Biochemist: The target is a NusG-like N-terminal domain-containing protein from Flavobacteriales.

Target sequence: MSPKNITASWLVLYVKRQNEKKVQERLEALGITCYLPTITVVRQWSDRKKKLQIPAVSGVVFVQLTPEDKHIVFDVPGVVRYLFMDGAVAQVPHHEIETMQAHLAGKGQIDQTKYQKGAEIFLPAFDATGIISKISAHHFWVQLPDSGLTVCLRAA

Starting nanobody: QVQLVESGGGLVQAGGSLRLSCAASGFTSDRYRMYWYRQAPGKEREWVAAILGSIGYIRYADSVKGRFTISRDNAKNTVYLQMNSLKPEDTAVYYCNVKIQETKLYPYEYWGQGTQVTVSA

A model of the two together, with the target as the first chain:
Amino acid sequence: MSPKNITASWLVLYVKRQNEKKVQERLEALGITCYLPTITVVRQWSDRKKKLQIPAVSGVVFVQLTPEDKHIVFDVPGVVRYLFMDGAVAQVPHHEIETMQAHLAGKGQIDQTKYQKGAEIFLPAFDATGIISKISAHHFWVQLPDSGLTVCLRAA
Amino acid sequence: QVQLVESGGGLVQAGGSLRLSCAASGFTSDRYRMYWYRQAPGKEREWVAAILGSIGYIRYADSVKGRFTISRDNAKNTVYLQMNSLKPEDTAVYYCNVKIQETKLYPYEYWGQGTQVTVSA
């Protein structure tokens, strides 16, 4: 039989906070392709700086599964549920995952001084317009229109 | 090129046993998910058993728990389904299915041709 591509869409898996990495590792051990977006933050400690990896989307791990396999994640401790939209398990197009990966590798930076919460912003790296939902000194969060997900972006 | 070849089907009386084999070739990853499905005439294909990932995590459909055993021989790249206490409702074409991701490329799904299992009353 000829090979068939599995759907390139991603499902959104909510997991217990601070369990994201452990869940990712356990899912990968089951042969499930996962993506856990993280950002590097630098914290000032009294006499030095410390680099930390934190989840870019708290409590979320993306998984690449077909609908018939979606239930197997629940054998993994720390998994809570899928994100649902319009009565069905939400799907994230593969290109949004790729764009998020590129941005978190530092290829896209946004000047936060031009924006405020609630503003629309075009993200060239995502080829999409989103809504800013939160702004901090070093990051801001943009809700993507197609998936409804909020991504953490590095501020200039 | 990935190929899956099922074997071991046949005709058996109720209460009997059969062992299905799925010989896989054309991939080297141990991170695959291997499934057995079955399809009876006029019914939708249904999942039967799975052996998942490098750790070999095993799952069964409720209808076969305690009667069927899935196993894997990594040296032969072969997955087995030992079917005991067979019932007429187990009559179906049994399919081997693998889902794999070799690199950062898109995952692929492969199906075998199927093997007929017929359980007579």

Structural biologist: Every structure and every effect on binding here is a computational prediction, not a measurement.

Biochemist: Numbering sequentially along each chain, the first trial changes the nanobody from L to F at position 52 and Y to D at position 108. What happens?

Structural biologist: L52, in CDR2, rests against target L30 and I72, while Y108, in CDR3, only grazes target residues 3 to 6. Computed binding goes down sharply, with no reliable pose. The ring may crowd that hydrophobic patch, but either mutation could be responsible.

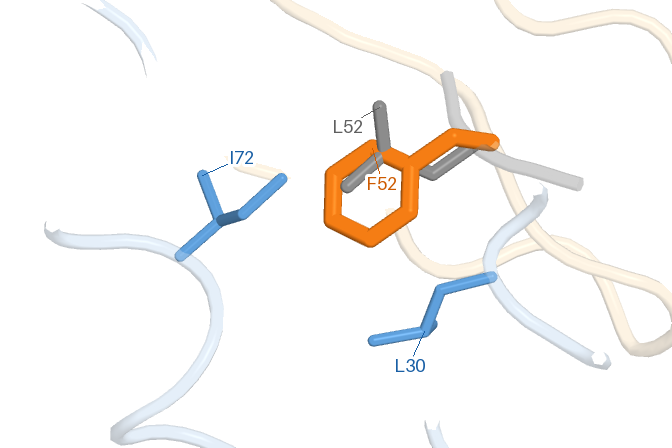
L to F at position 52, overlaid on the earlier pose beside L30 and I72, with the old side chain gray, the new orange and target residues blue. Throughout, dashed lines are the polar contacts of just the one model drawn; the text follows the consensus of the predictions, so the two can differ.

Biochemist: What about G to H at position 53 with P to S at position 107?

Structural biologist: G53 forms a backbone hydrogen bond with target L30. P107 forms one with target I6 and leans on I6 and Q64. Predicted binding is about unchanged. S107 adds hydrogen bonds to target T33 and Q64, but H53 makes no lasting contact and nanobody S54 loses its bond to target A29. Gains and losses may cancel, and the starting design remains the incumbent.

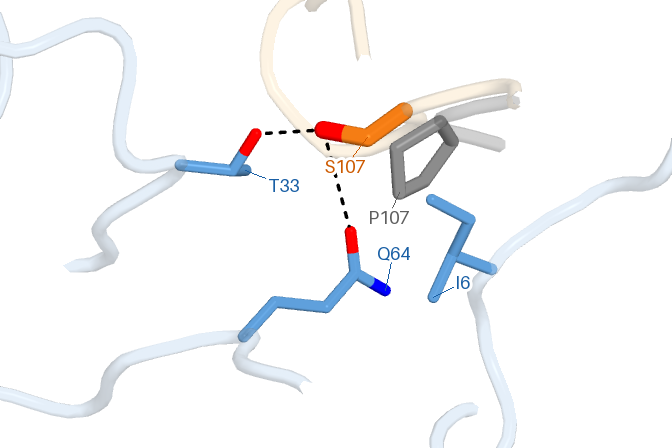
P to S at position 107, with target I6, T33 and Q64.

Biochemist: And L to I at position 52 with R to K at position 59?

Structural biologist: L52 sits on the hydrophobic patch, and R59 touches target I72 and forms a salt bridge with D75. The pair is predicted to impair binding severely, leaving no trustworthy pose. Both swaps are conservative, so exact shape or reach may matter at one or both sites.

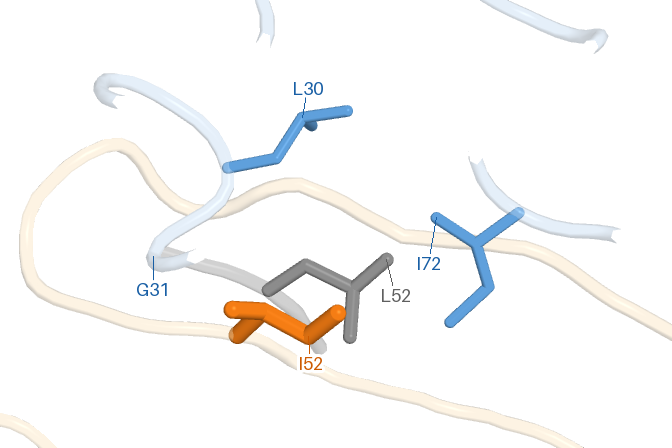
L to I at position 52, with target L30, G31 and I72.

Biochemist: What does R to N at position 31 do?

Structural biologist: This CDR1 arginine only brushes target G31. Computed binding goes up, making the variant the incumbent. N31 hydrogen-bonds to the backbone of target E28 and G31, probably because a short amide suits the exposed backbone near the end of that helix.

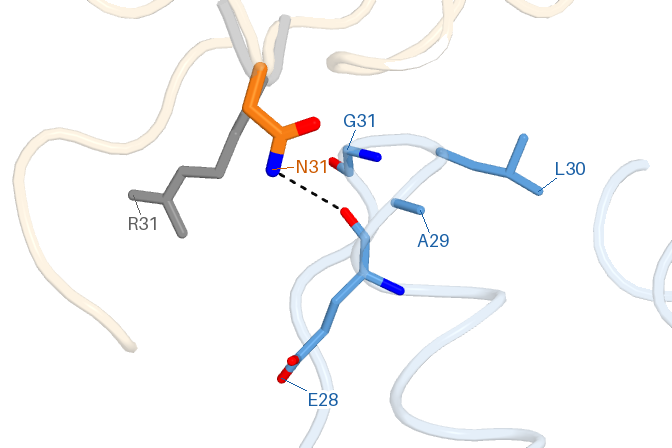
R to N at position 31, with target residues E28 to G31.

Biochemist: With N31 in place, how does K to D at position 99 fare?

Structural biologist: In the incumbent, K99 of CDR3 forms a salt bridge with target D69. Computed binding drops steeply, and no dependable pose emerges. Aspartate presumably turns attraction into repulsion.

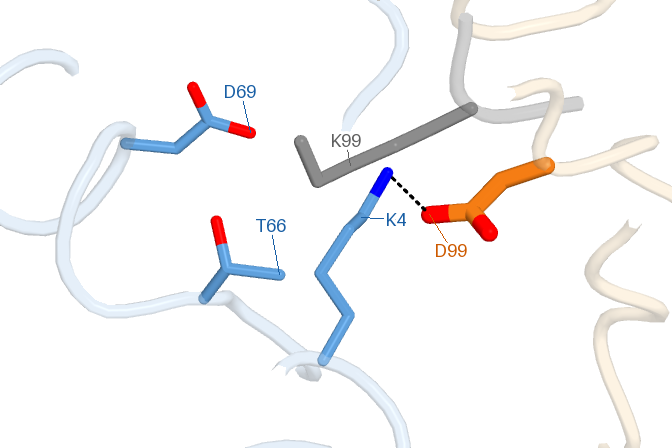
K to D at position 99, with target K4, T66 and D69.

Biochemist: Next comes Y to W at position 57 with Y to I at position 106.

Structural biologist: Y57 lies against target L30 and D75 and hydrogen-bonds to D75. Y106 both touches and hydrogen-bonds to target H94. The mutations are predicted to impair binding. W57 keeps the packing without the hydrogen bond, and I106 hardly reaches the target. Losing either hydroxyl, or the ring at 106, could explain it.

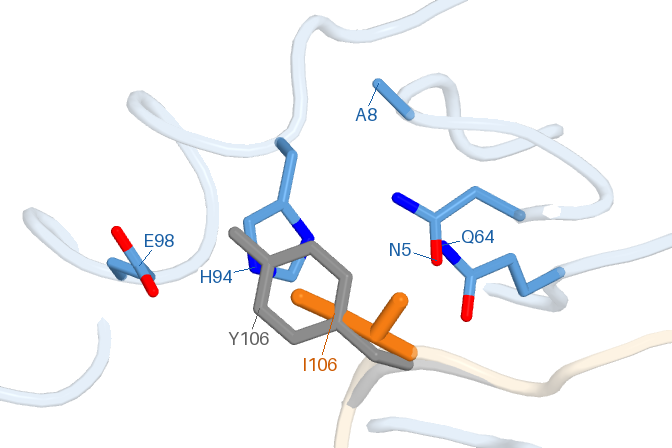
Y to I at position 106, with target N5, Q64, H94 and E98.

Biochemist: What about K to Y at position 99 with Q to Y at position 101?

Structural biologist: K99 pairs with target D69, and nanobody Q101 touches and hydrogen-bonds to target T33. Computed binding falls heavily, without a credible pose. Lost charge or added bulk could be the cause.

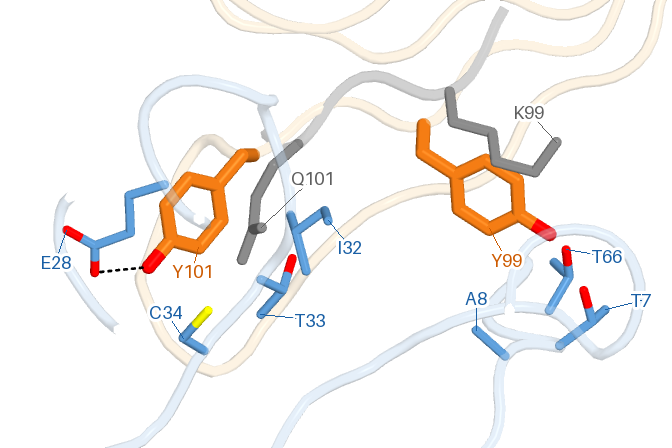
K to Y at position 99 and Q to Y at position 101, near target I32, T33 and T66.

Biochemist: And R to M at position 33?

Structural biologist: Nanobody R33 touches target G31, hydrogen-bonds to its backbone and forms a salt bridge with D69. Computed binding goes down. M33 nestles against target G31, I32 and D69, but packing apparently cannot replace the polar bonds.

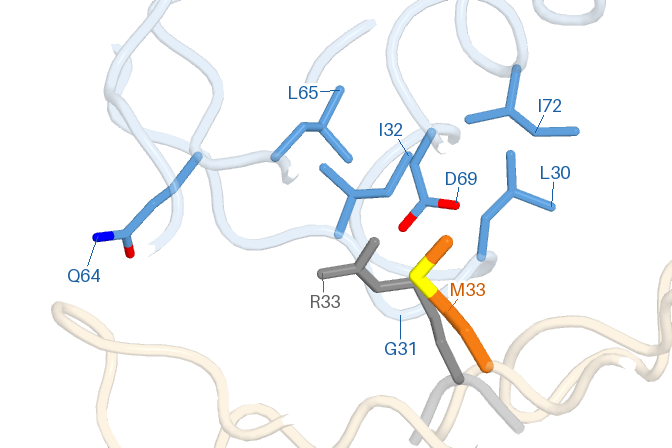
R to M at position 33, with target G31, I32 and D69.

Biochemist: How about I to P at position 55 with G to A at position 56?

Structural biologist: I55 covers target A29 and L30, while G56 has no consistent contact. The pair is predicted to impair binding greatly, and the pose becomes uncertain. Proline may distort the CDR2 turn, though this trial cannot separate the mutations.

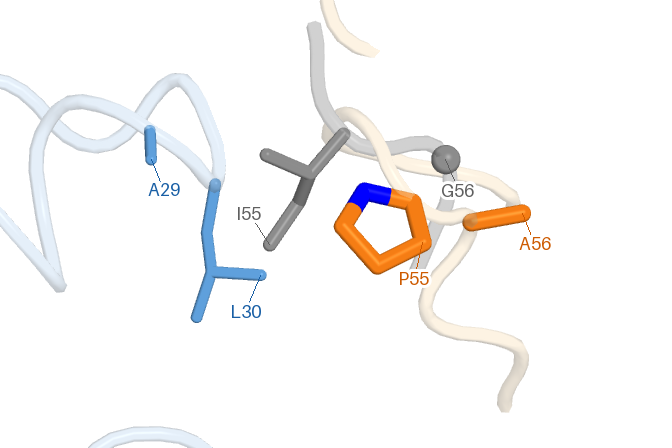
I to P at position 55 and G to A at position 56, with target A29 and L30.

Biochemist: What follows from R to T at position 33?

Structural biologist: Again the arginine's links to target G31 and D69 are at stake. Computed binding plunges, with no convincing pose. Threonine lacks both the charge and the length that methionine preserves, which may explain the larger loss.

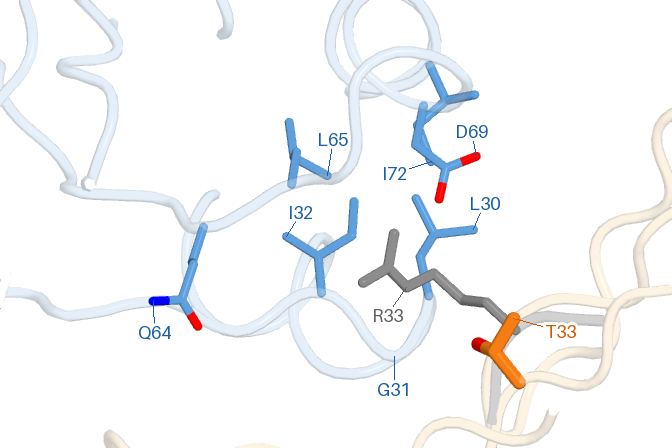
R to T at position 33, with target G31, I32 and D69.

Biochemist: And I to V at position 55?

Structural biologist: I55 rests on target A29 and L30. Predicted binding holds about level, so the incumbent keeps isoleucine. V55 retains only the A29 contact, suggesting that the extra reach to L30 matters little.

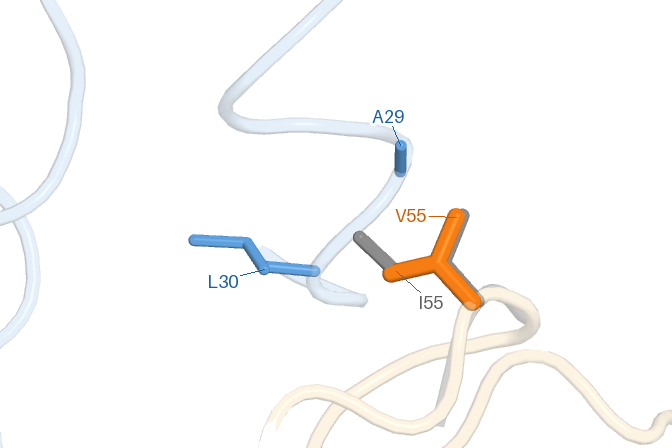
I to V at position 55, with target A29 and L30.

Biochemist: What of R to L at position 59 with K to R at position 99?

Structural biologist: R59 pairs with target D75 and touches I72, while K99 pairs with D69. Computed binding goes far down, and no reliable pose remains. Leucine cannot form the D75 salt bridge, but the bulkier arginine at 99 may also fit poorly.

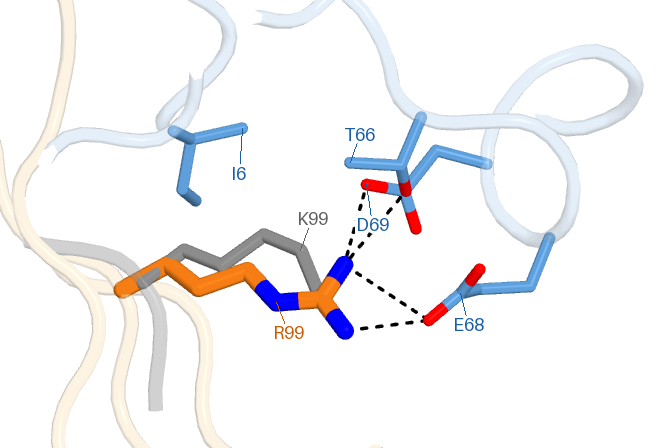
K to R at position 99, with target I6, T66, E68 and D69.

Biochemist: Then R to L at position 33 with Q to T at position 101?

Structural biologist: R33 engages target G31 and D69, and nanobody Q101 engages target T33. This is predicted to impair binding drastically, with no well-defined pose. That fits the other losses at position 33, although shortening residue 101 may contribute.

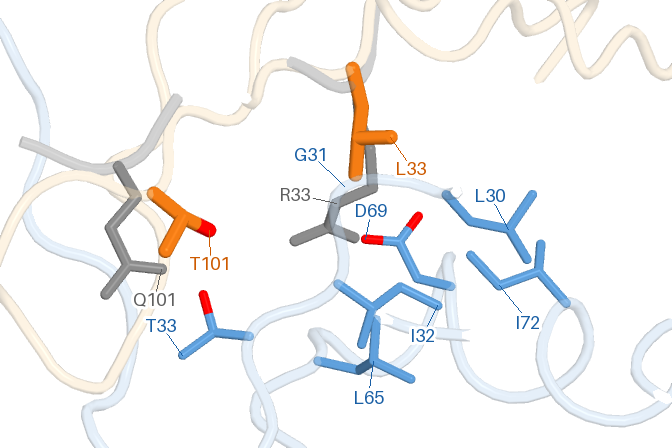
R to L at position 33 and Q to T at position 101, overlaid on the earlier pose near target G31, T33 and D69.

Biochemist: How does G to V at position 53 do?

Structural biologist: G53 bonds backbone to backbone with target L30. Computed binding goes down sharply, and the pose is unresolved. Since histidine is tolerated here alongside S107, size alone seems an unlikely explanation. Valine's branching next to the backbone may strain the turn.

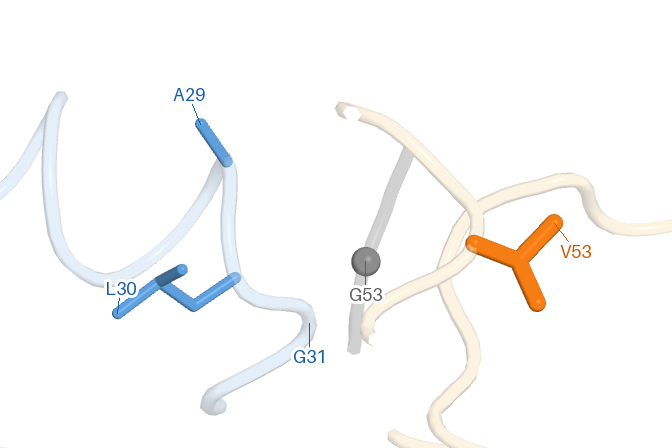
G to V at position 53, overlaid on the earlier pose beside target A29, L30 and G31.

Biochemist: And G to A at position 56 with P to T at position 107?

Structural biologist: G56 has no regular contact, and P107 leans on target I6 and Q64. The pair is predicted to improve binding and becomes the incumbent. T107 packs against I6, bonds to its backbone and hydrogen-bonds to target T33 and Q64, while nanobody Q101 loses its bond to T33. A56 makes no steady contact. Threonine's hydroxyl plausibly helps, though neither mutation is tested alone. Tolerance of A56 also points to proline as the earlier problem at 55.

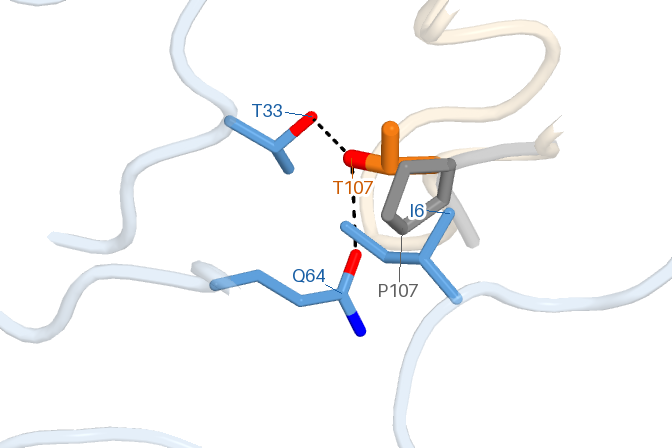
P to T at position 107, with target I6, T33 and Q64.

Biochemist: Which design is best overall?

Structural biologist: This one, carrying N31, A56 and T107. Its predicted binding is far better than the starting design's, with moderate confidence in the interface.

Final nanobody: QVQLVESGGGLVQAGGSLRLSCAASGFTSDNYRMYWYRQAPGKEREWVAAILGSIAYIRYADSVKGRFTISRDNAKNTVYLQMNSLKPEDTAVYYCNVKIQETKLYTYEYWGQGTQVTVSA

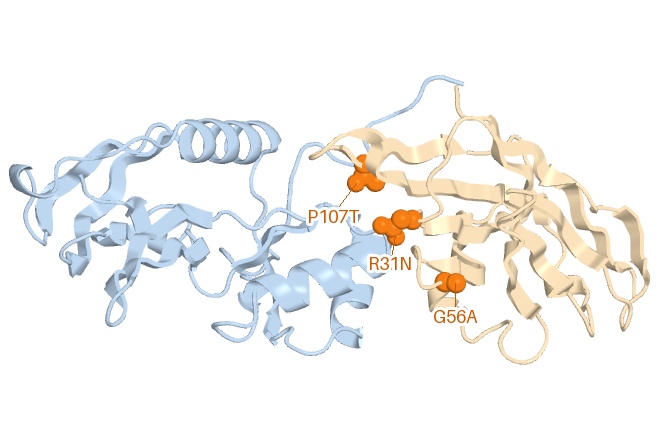
The final complex, with the target pale blue, the nanobody pale orange and the mutated side chains as orange spheres.

Biochemist: What does this target want from a binder?

Structural biologist: The predictions favor positive side chains facing its acidic residues: R33 at target D69 and, less directly supported, R59 at D75. They favor keeping K99 too, although in the final model it rests on target I6 and lacks the D69 salt bridge.

Around target A29, L30 and I72, they favor leucine at 52, glycine at 53 and isoleucine or valine at 55. Hydrogen bonds complete the modelled interface: a short amide at 31 for the target backbone, tyrosines at 57 and 106 for target D75 and H94, and a small hydroxyl side chain at 107 for target T33 and Q64.

The clearest things to avoid are an uncharged residue at 33, aspartate at 99 and valine at 53. Proline at 55 and replacements at 52, 59 or 101 also look risky, but that evidence comes only from paired mutations.